# Editing an antibody Fv against a Fructobacillus helix-turn-helix regulator

The target was a helix-turn-helix transcriptional regulator from Fructobacillus, possibly one domain of it: MISFKSKYSWSIEEICKNVGFSRQTFEAHWRNHKWFPKPYFKSGNLVLYRGTKIEEFVEKIEKHGGV

The starting binder was an antibody Fv: VH: QVQLKESGPGLVAPSQSLSITCTVSGFSLTDVFMNWVRQPPEKGLEWLGMIFDDGYTDYNSALKSRLSITKDNSKSQVFLKMNSLQTDDTARYYCAMIKKGTEDEYWGQGTLVTVSA VL: NIMMTQSPSSLAVSAGEKVTMSCKSSQSLNIPGIGKSDLAWYQQKPGQSPKLLIYWASNRASGVPDRFTGSGSGTDFTLTINSVQTEDLAVYYCHQSFRGQTFGGGTKLEIK

Co-folded model of the target and the binder:
């Protein structure tokens, strides 16, 4: 798993591959989490997240146990 | 009321392709994730693949080269295609629905597909 | 691929008895930072479609009686039925959705 700060832009597929979990796990536990960032870009089926914002989310869930 | 109904060919010859349709009522296909699962007679469950609300697909890696899952949102239909059938592909084939944003699951009754010469 | 191993493969008990069955995964199912595991239990009664009983290792699905209890984390999970009823005759499958999806081989529960 590389730091999400290593890239400016992350697709859902890239996020799942970097963490090592399924799209189903992402949809159930990360995407719907109250602290998960909104995408910075969304057009049709293309959804992109800011790497720094994902890293902030990861740090926050690790600090608080995901609650 | 939510209903899932699988419709398939019943009997298929070896080396041919399987096509099964799952018809969904009670939800729009843009609000759900759809799974395909099979069960050989007297055996356990095997996941085949999943199609998400946006059309992204995820497949069982052992079967991926033979599988295609597609959907038609306007017809409320999800399609399973499997190529190069053999007798060990004989099973009951289920579609199952997960309501997006929840853990609510709904299963069809399944359709029996027999692969025999 | 994550392998799922269930034990025992079958067991028989009298109504009212406590039943415990095991599920082990070849890799951790813990979701990073969330404190949950992507482990589910399904019940399949004879002639019926599978029914979700437990999700995220310990959460009962809607309408599932509280005699069904899921526990465990990481790689080791348990389904417990505190007071088995005759309608609990079924095969029980564990299931992971952390990487792809995999069902265990099942535990067949017989009554008597």

Binder residues carry HC (heavy chain) or LC (light chain), and unprefixed residues are the target's. Numbering runs sequentially along each chain. All structures and outcomes were computed by structure prediction, not measured.

The site centered on the target's helical stretch from Arg23 to His29. The heavy chain met Arg23, Gln24 and Glu27, mainly through CDR-H2. The light chain covered Thr25, His29 and the loop residues Phe21 and Ser22. The starting design served as the first running best.

## HC p.Asp54Ser

The predicted outcome of HC p.Asp54Ser was a large loss of binding. In CDR-H2, HC Asp54 had formed a salt bridge with Arg23 and a backbone hydrogen bond with Asn45. The variant could not be placed reliably on the target, plausibly because neutral serine cannot replace that charge pairing.

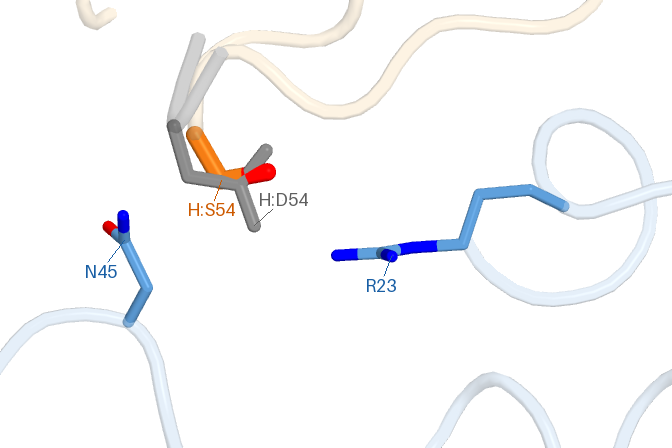
HC p.Asp54Ser near Arg23 and Asn45, with the old side chain gray, the new one orange and target residues blue. In every panel, a dashed line is a polar contact in that particular model; the discussion ignores those that don't recur across predictions.

## HC p.Phe33Arg

In the HC p.Phe33Arg variant, the binder's modelled hold was much weaker. HC Phe33, in CDR-H1, had rested against Glu27. Arginine might seem a natural partner for glutamate, but no trustworthy pose emerged, suggesting that a flexible, charged chain was a poor substitute for the flat ring.

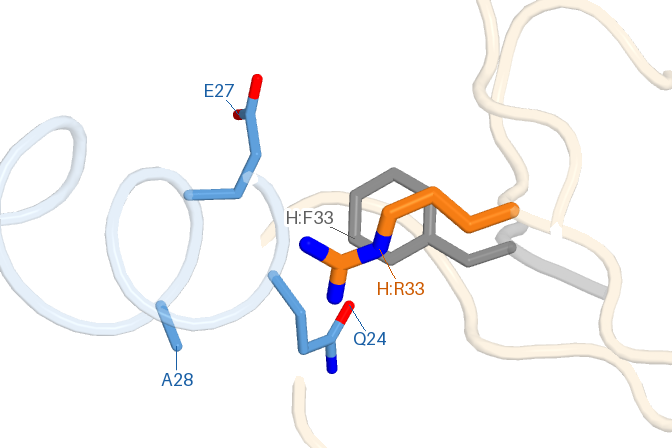
HC p.Phe33Arg beside Gln24, Glu27 and Ala28.

## LC p.Ile31Tyr

Predicted affinity for LC p.Ile31Tyr stayed about the same. In CDR-L1, isoleucine had lain against Thr25 and His29, whereas tyrosine met Val19 and Phe21. LC Arg99 gained a hydrogen bond to the Gly20 backbone, while LC Trp56 lost one to His29. These trades apparently cancelled, and the starting design remained the running best.

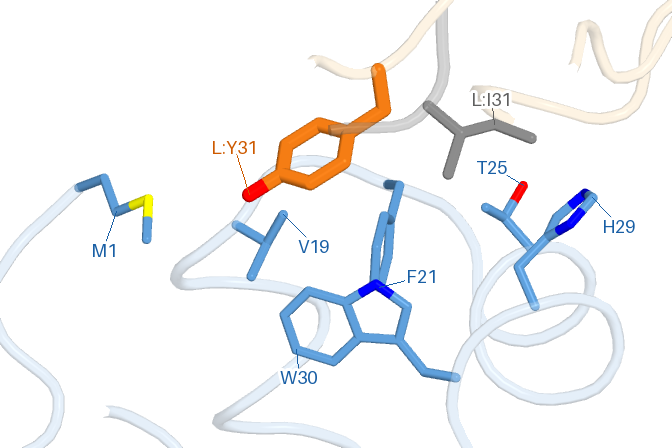
LC p.Ile31Tyr among Val19, Phe21, Thr25 and His29.

## LC p.Ile34Leu

LC p.Ile34Leu brought a predicted gain in binding and became the running best. This CDR-L1 isoleucine had only grazed His29, Trp30, His33, Gly65 and Gly66. Leucine settled against His29 and Ile61, perhaps because branching farther from the backbone suited the loop as it then stood.

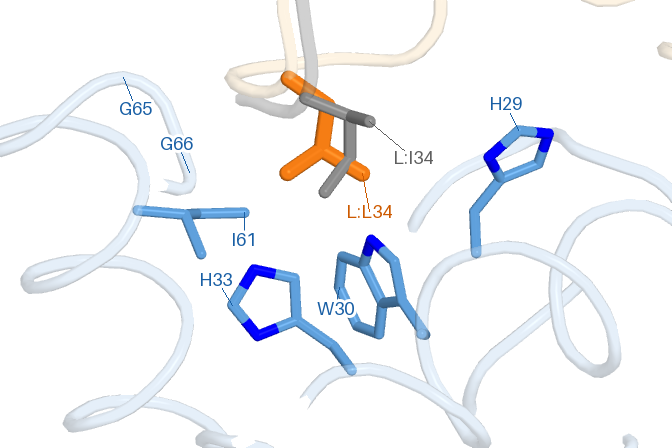
LC p.Ile34Leu with His29, Trp30, His33 and Ile61.

## LC p.Ile31Val/p.Pro32Tyr/p.Phe98Leu

With LC p.Ile31Val/p.Pro32Tyr/p.Phe98Leu, the computed hold was stronger, and all three edits were carried forward. Where proline had made only glancing contact, LC Tyr32 lay against Met1, Val19, Trp30 and Glu62, with a hydrogen bond to Glu62 and a backbone one to Trp30. A ring with a polar tip suits such a mixed surface.

LC Val31 and, in CDR-L3, LC Leu98 kept their predecessors' contacts, and LC Leu34 reached His33. Tyrosine changed the contacts most, but its contribution was not isolated.

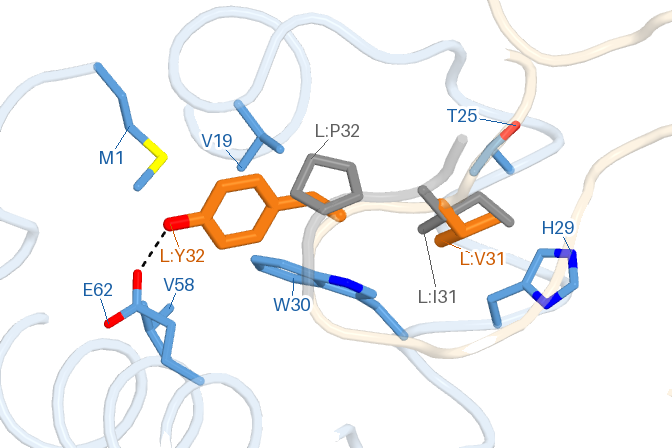
LC p.Ile31Val/p.Pro32Tyr with Met1, Val19, Thr25, His29, Trp30 and Glu62.

## LC p.Val31Tyr

Predicted affinity for LC p.Val31Tyr fell sharply, so valine stayed. Tyrosine added Phe21 and Trp30 to the existing contacts with Thr25 and His29. Next door, LC Tyr32 gained Val58 but lost its backbone hydrogen bond to Trp30. Since tyrosine had been tolerated here beside LC Pro32, crowding between adjacent rings was a plausible cause.

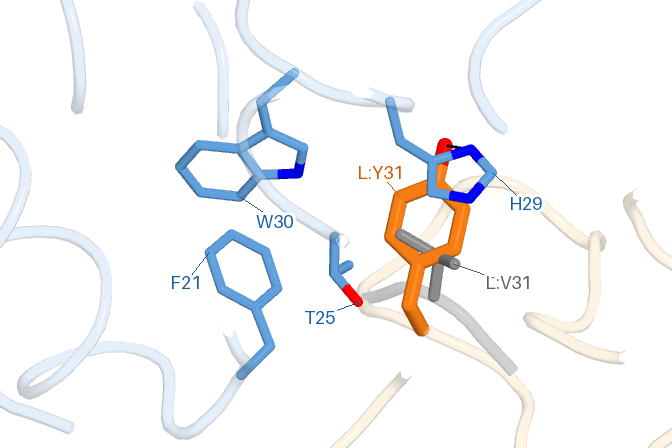
LC p.Val31Tyr beside Phe21, Thr25, His29 and Trp30.

## HC p.Asp53Arg

The computed result of HC p.Asp53Arg was a large loss of binding, and the edit was dropped. This CDR-H2 aspartate had formed a salt bridge with Arg23 while sitting near the similarly charged Glu27. Arginine gave no dependable pose. Pairing with Arg23 probably mattered more than relieving repulsion from Glu27.

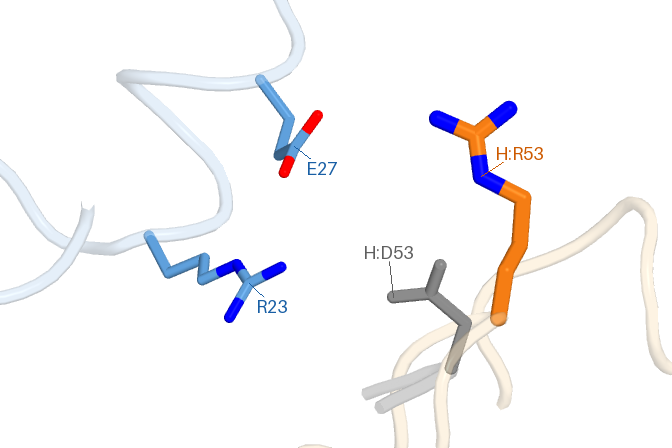
HC p.Asp53Arg near Arg23 and Glu27.

## LC p.Asp38Ser

In the LC p.Asp38Ser variant, the modelled hold was weaker, so aspartate remained. It had hydrogen-bonded from CDR-L1 to Thr25 and His29. Serine scarcely reached either and was probably too short. LC Leu98 also lost contact with Thr25.

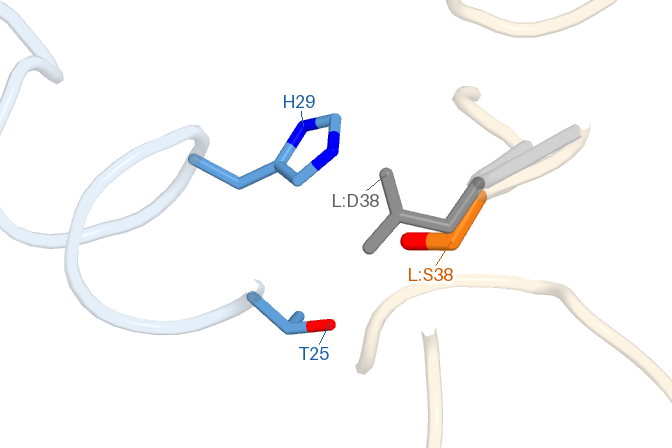
LC p.Asp38Ser with Thr25 and His29.

## LC p.Leu98Ser

Expected affinity for LC p.Leu98Ser was essentially unchanged, and the running best kept leucine. Serine gave up packing against Phe21 and Thr25 but preserved the backbone-to-backbone hydrogen bond with Ser22, while LC Ser97 gained contact with Gln24. The main chain seemed to matter more here than the side chain.

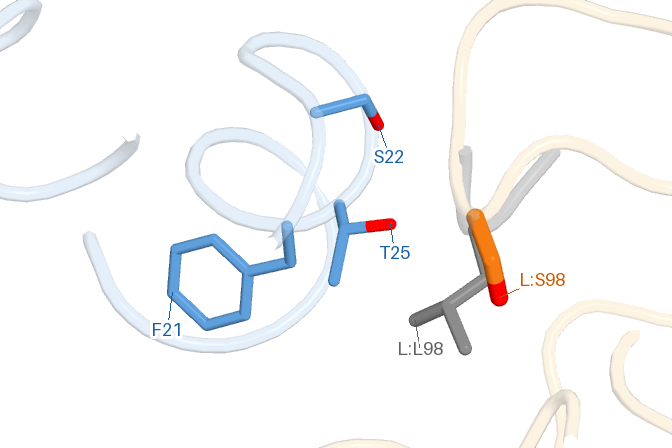
LC p.Leu98Ser beside Phe21, Ser22 and Thr25.

## LC p.Ser97Ala

LC p.Ser97Ala led to a predicted loss of binding and was set aside. This CDR-L3 position kept its backbone hydrogen bonds to Ser22 and Thr25, but contacts shifted in CDR-L1. LC Asp38 lost its His29 hydrogen bond and Thr25 packing, and LC Lys36 left His29, although LC Leu34 gained Trp30. The serine hydroxyl may have helped position that neighboring loop.

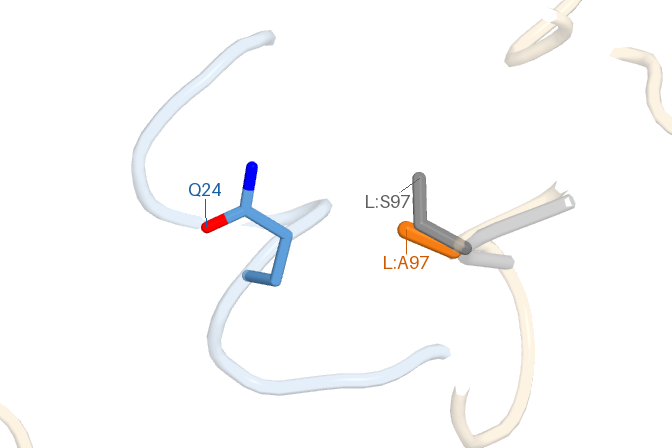
LC p.Ser97Ala near Gln24.

## LC p.Tyr32Leu/p.Asp38Glu/p.Leu98Tyr

With LC p.Tyr32Leu/p.Asp38Glu/p.Leu98Tyr, the computed hold weakened, and the running best stood. LC Leu32 still touched Met1, Val19 and Trp30 but lacked tyrosine's hydrogen bonds. LC Glu38 bonded to Thr25 but only leaned on His29, and LC Tyr98 traded Thr25 for Gly20. LC Leu34 lost His33, and LC Arg99 lost its bond to Gly20. The missing hydrogen bonds could explain the decline, though no single edit could be blamed.

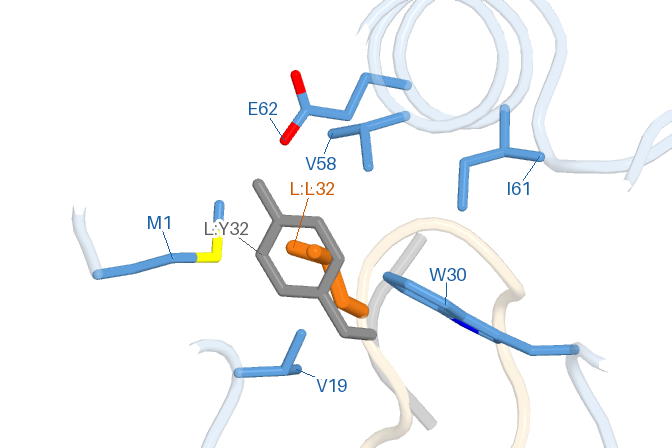
LC p.Tyr32Leu among Met1, Val19, Trp30 and Glu62.

## LC p.Gly33Pro/p.Lys36Val/p.Asp38Glu

Predicted affinity for LC p.Gly33Pro/p.Lys36Val/p.Asp38Glu rose, making it the running best. Glycine had hardly engaged the target, whereas LC Pro33 nestled against Trp30, Val58 and Ile61. LC Val36 kept the His29 contact, and LC Glu38 hydrogen-bonded to both Thr25 and His29. LC Tyr32 shifted its packing from Glu62 to Val58, and LC Leu98 lost Thr25.

Proline may have covered a hydrophobic patch while stiffening CDR-L1, but the gain belonged to the three edits together.

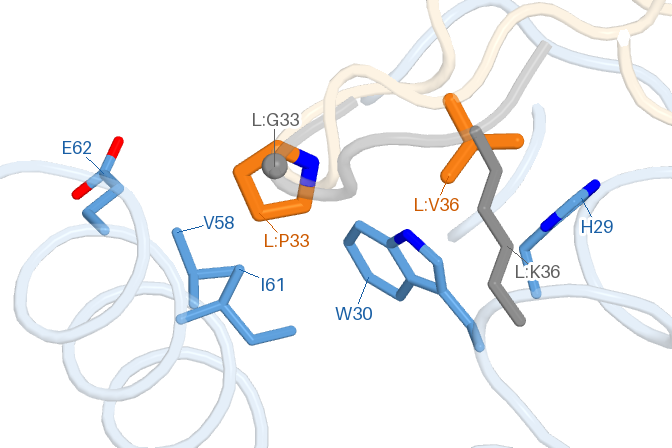
LC p.Gly33Pro/p.Lys36Val with His29, Trp30, Val58 and Ile61.

## HC p.Asp54Phe

The modelled outcome of HC p.Asp54Phe was a large loss of binding, so aspartate stayed. Phenylalanine lay against Arg23 without the salt bridge or the bond to Asn45. HC Asp53 also lost its bridge to Arg23, and HC Phe33 left Glu27. With both serine and phenylalanine faring badly, the negative charge looked important.

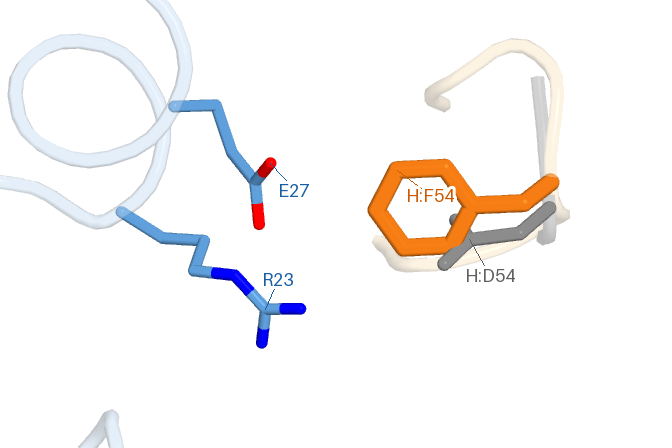
HC p.Asp54Phe near Arg23 and Glu27, with the old binder laid onto the new pose.

## LC p.Leu34Ile

In the LC p.Leu34Ile variant, the predicted hold was about the same, and leucine was retained. Both isomers contacted His29 and Ile61. Leucine's earlier advantage had faded, perhaps because the remodelled CDR-L1 now brought either side chain within reach.

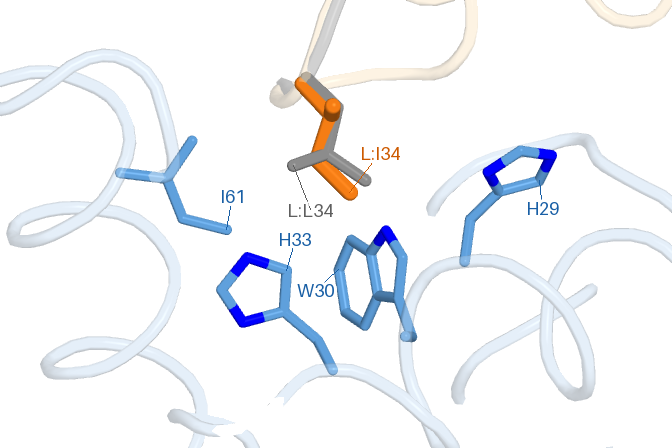
LC p.Leu34Ile with His29, Trp30, His33 and Ile61.

## LC p.Gly35Leu

Predicted affinity for LC p.Gly35Leu went up, and the edit was kept. This CDR-L1 glycine had made no consistent contact. Leucine rested on Gly65 and Gly66, near the target's C terminus, and formed a backbone-to-backbone hydrogen bond with Gly66. Glycines leave their main chain exposed, which probably allowed this close approach.

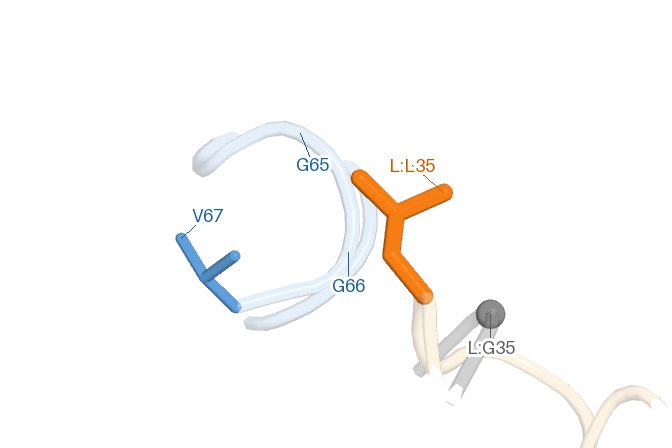
LC p.Gly35Leu beside Gly65, Gly66 and Val67.

## The overall best design

The best design carried LC p.Ile31Val/p.Pro32Tyr/p.Gly33Pro/p.Ile34Leu/p.Gly35Leu/p.Lys36Val/p.Asp38Glu/p.Phe98Leu and an unchanged heavy chain. Its predicted binding was far better than the start's, with a confidently modelled interface.

Its sequence was: VH: QVQLKESGPGLVAPSQSLSITCTVSGFSLTDVFMNWVRQPPEKGLEWLGMIFDDGYTDYNSALKSRLSITKDNSKSQVFLKMNSLQTDDTARYYCAMIKKGTEDEYWGQGTLVTVSA VL: NIMMTQSPSSLAVSAGEKVTMSCKSSQSLNVYPLLVSELAWYQQKPGQSPKLLIYWASNRASGVPDRFTGSGSGTDFTLTINSVQTEDLAVYYCHQSLRGQTFGGGTKLEIK

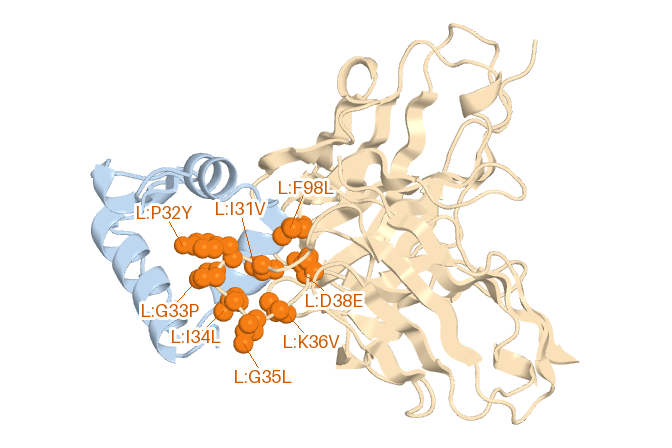
The whole final complex, with the target pale blue, the binder pale orange and side chains that differ from the start as orange spheres.

## What this target wants from a binder

On the heavy chain, the predictions favored aspartates at HC 53 and 54 facing Arg23, and phenylalanine at HC 33 against Glu27. Every replacement tried there was very costly.

On the light chain, they favored a largely hydrophobic CDR-L1: a compact residue at LC 31, tyrosine at LC 32, proline at LC 33 and aliphatic side chains at LC 34 to 36, though several of these arrived only in combination. They also favored an acidic residue at LC 38 reaching Thr25 and His29, and serine at LC 97. LC 98 was more permissive, with its backbone bonding to Ser22 across the side chains tried.

The predictions argued against removing or reversing the charges facing Arg23, shortening LC 38 to serine, and placing tyrosines together at LC 31 and 32.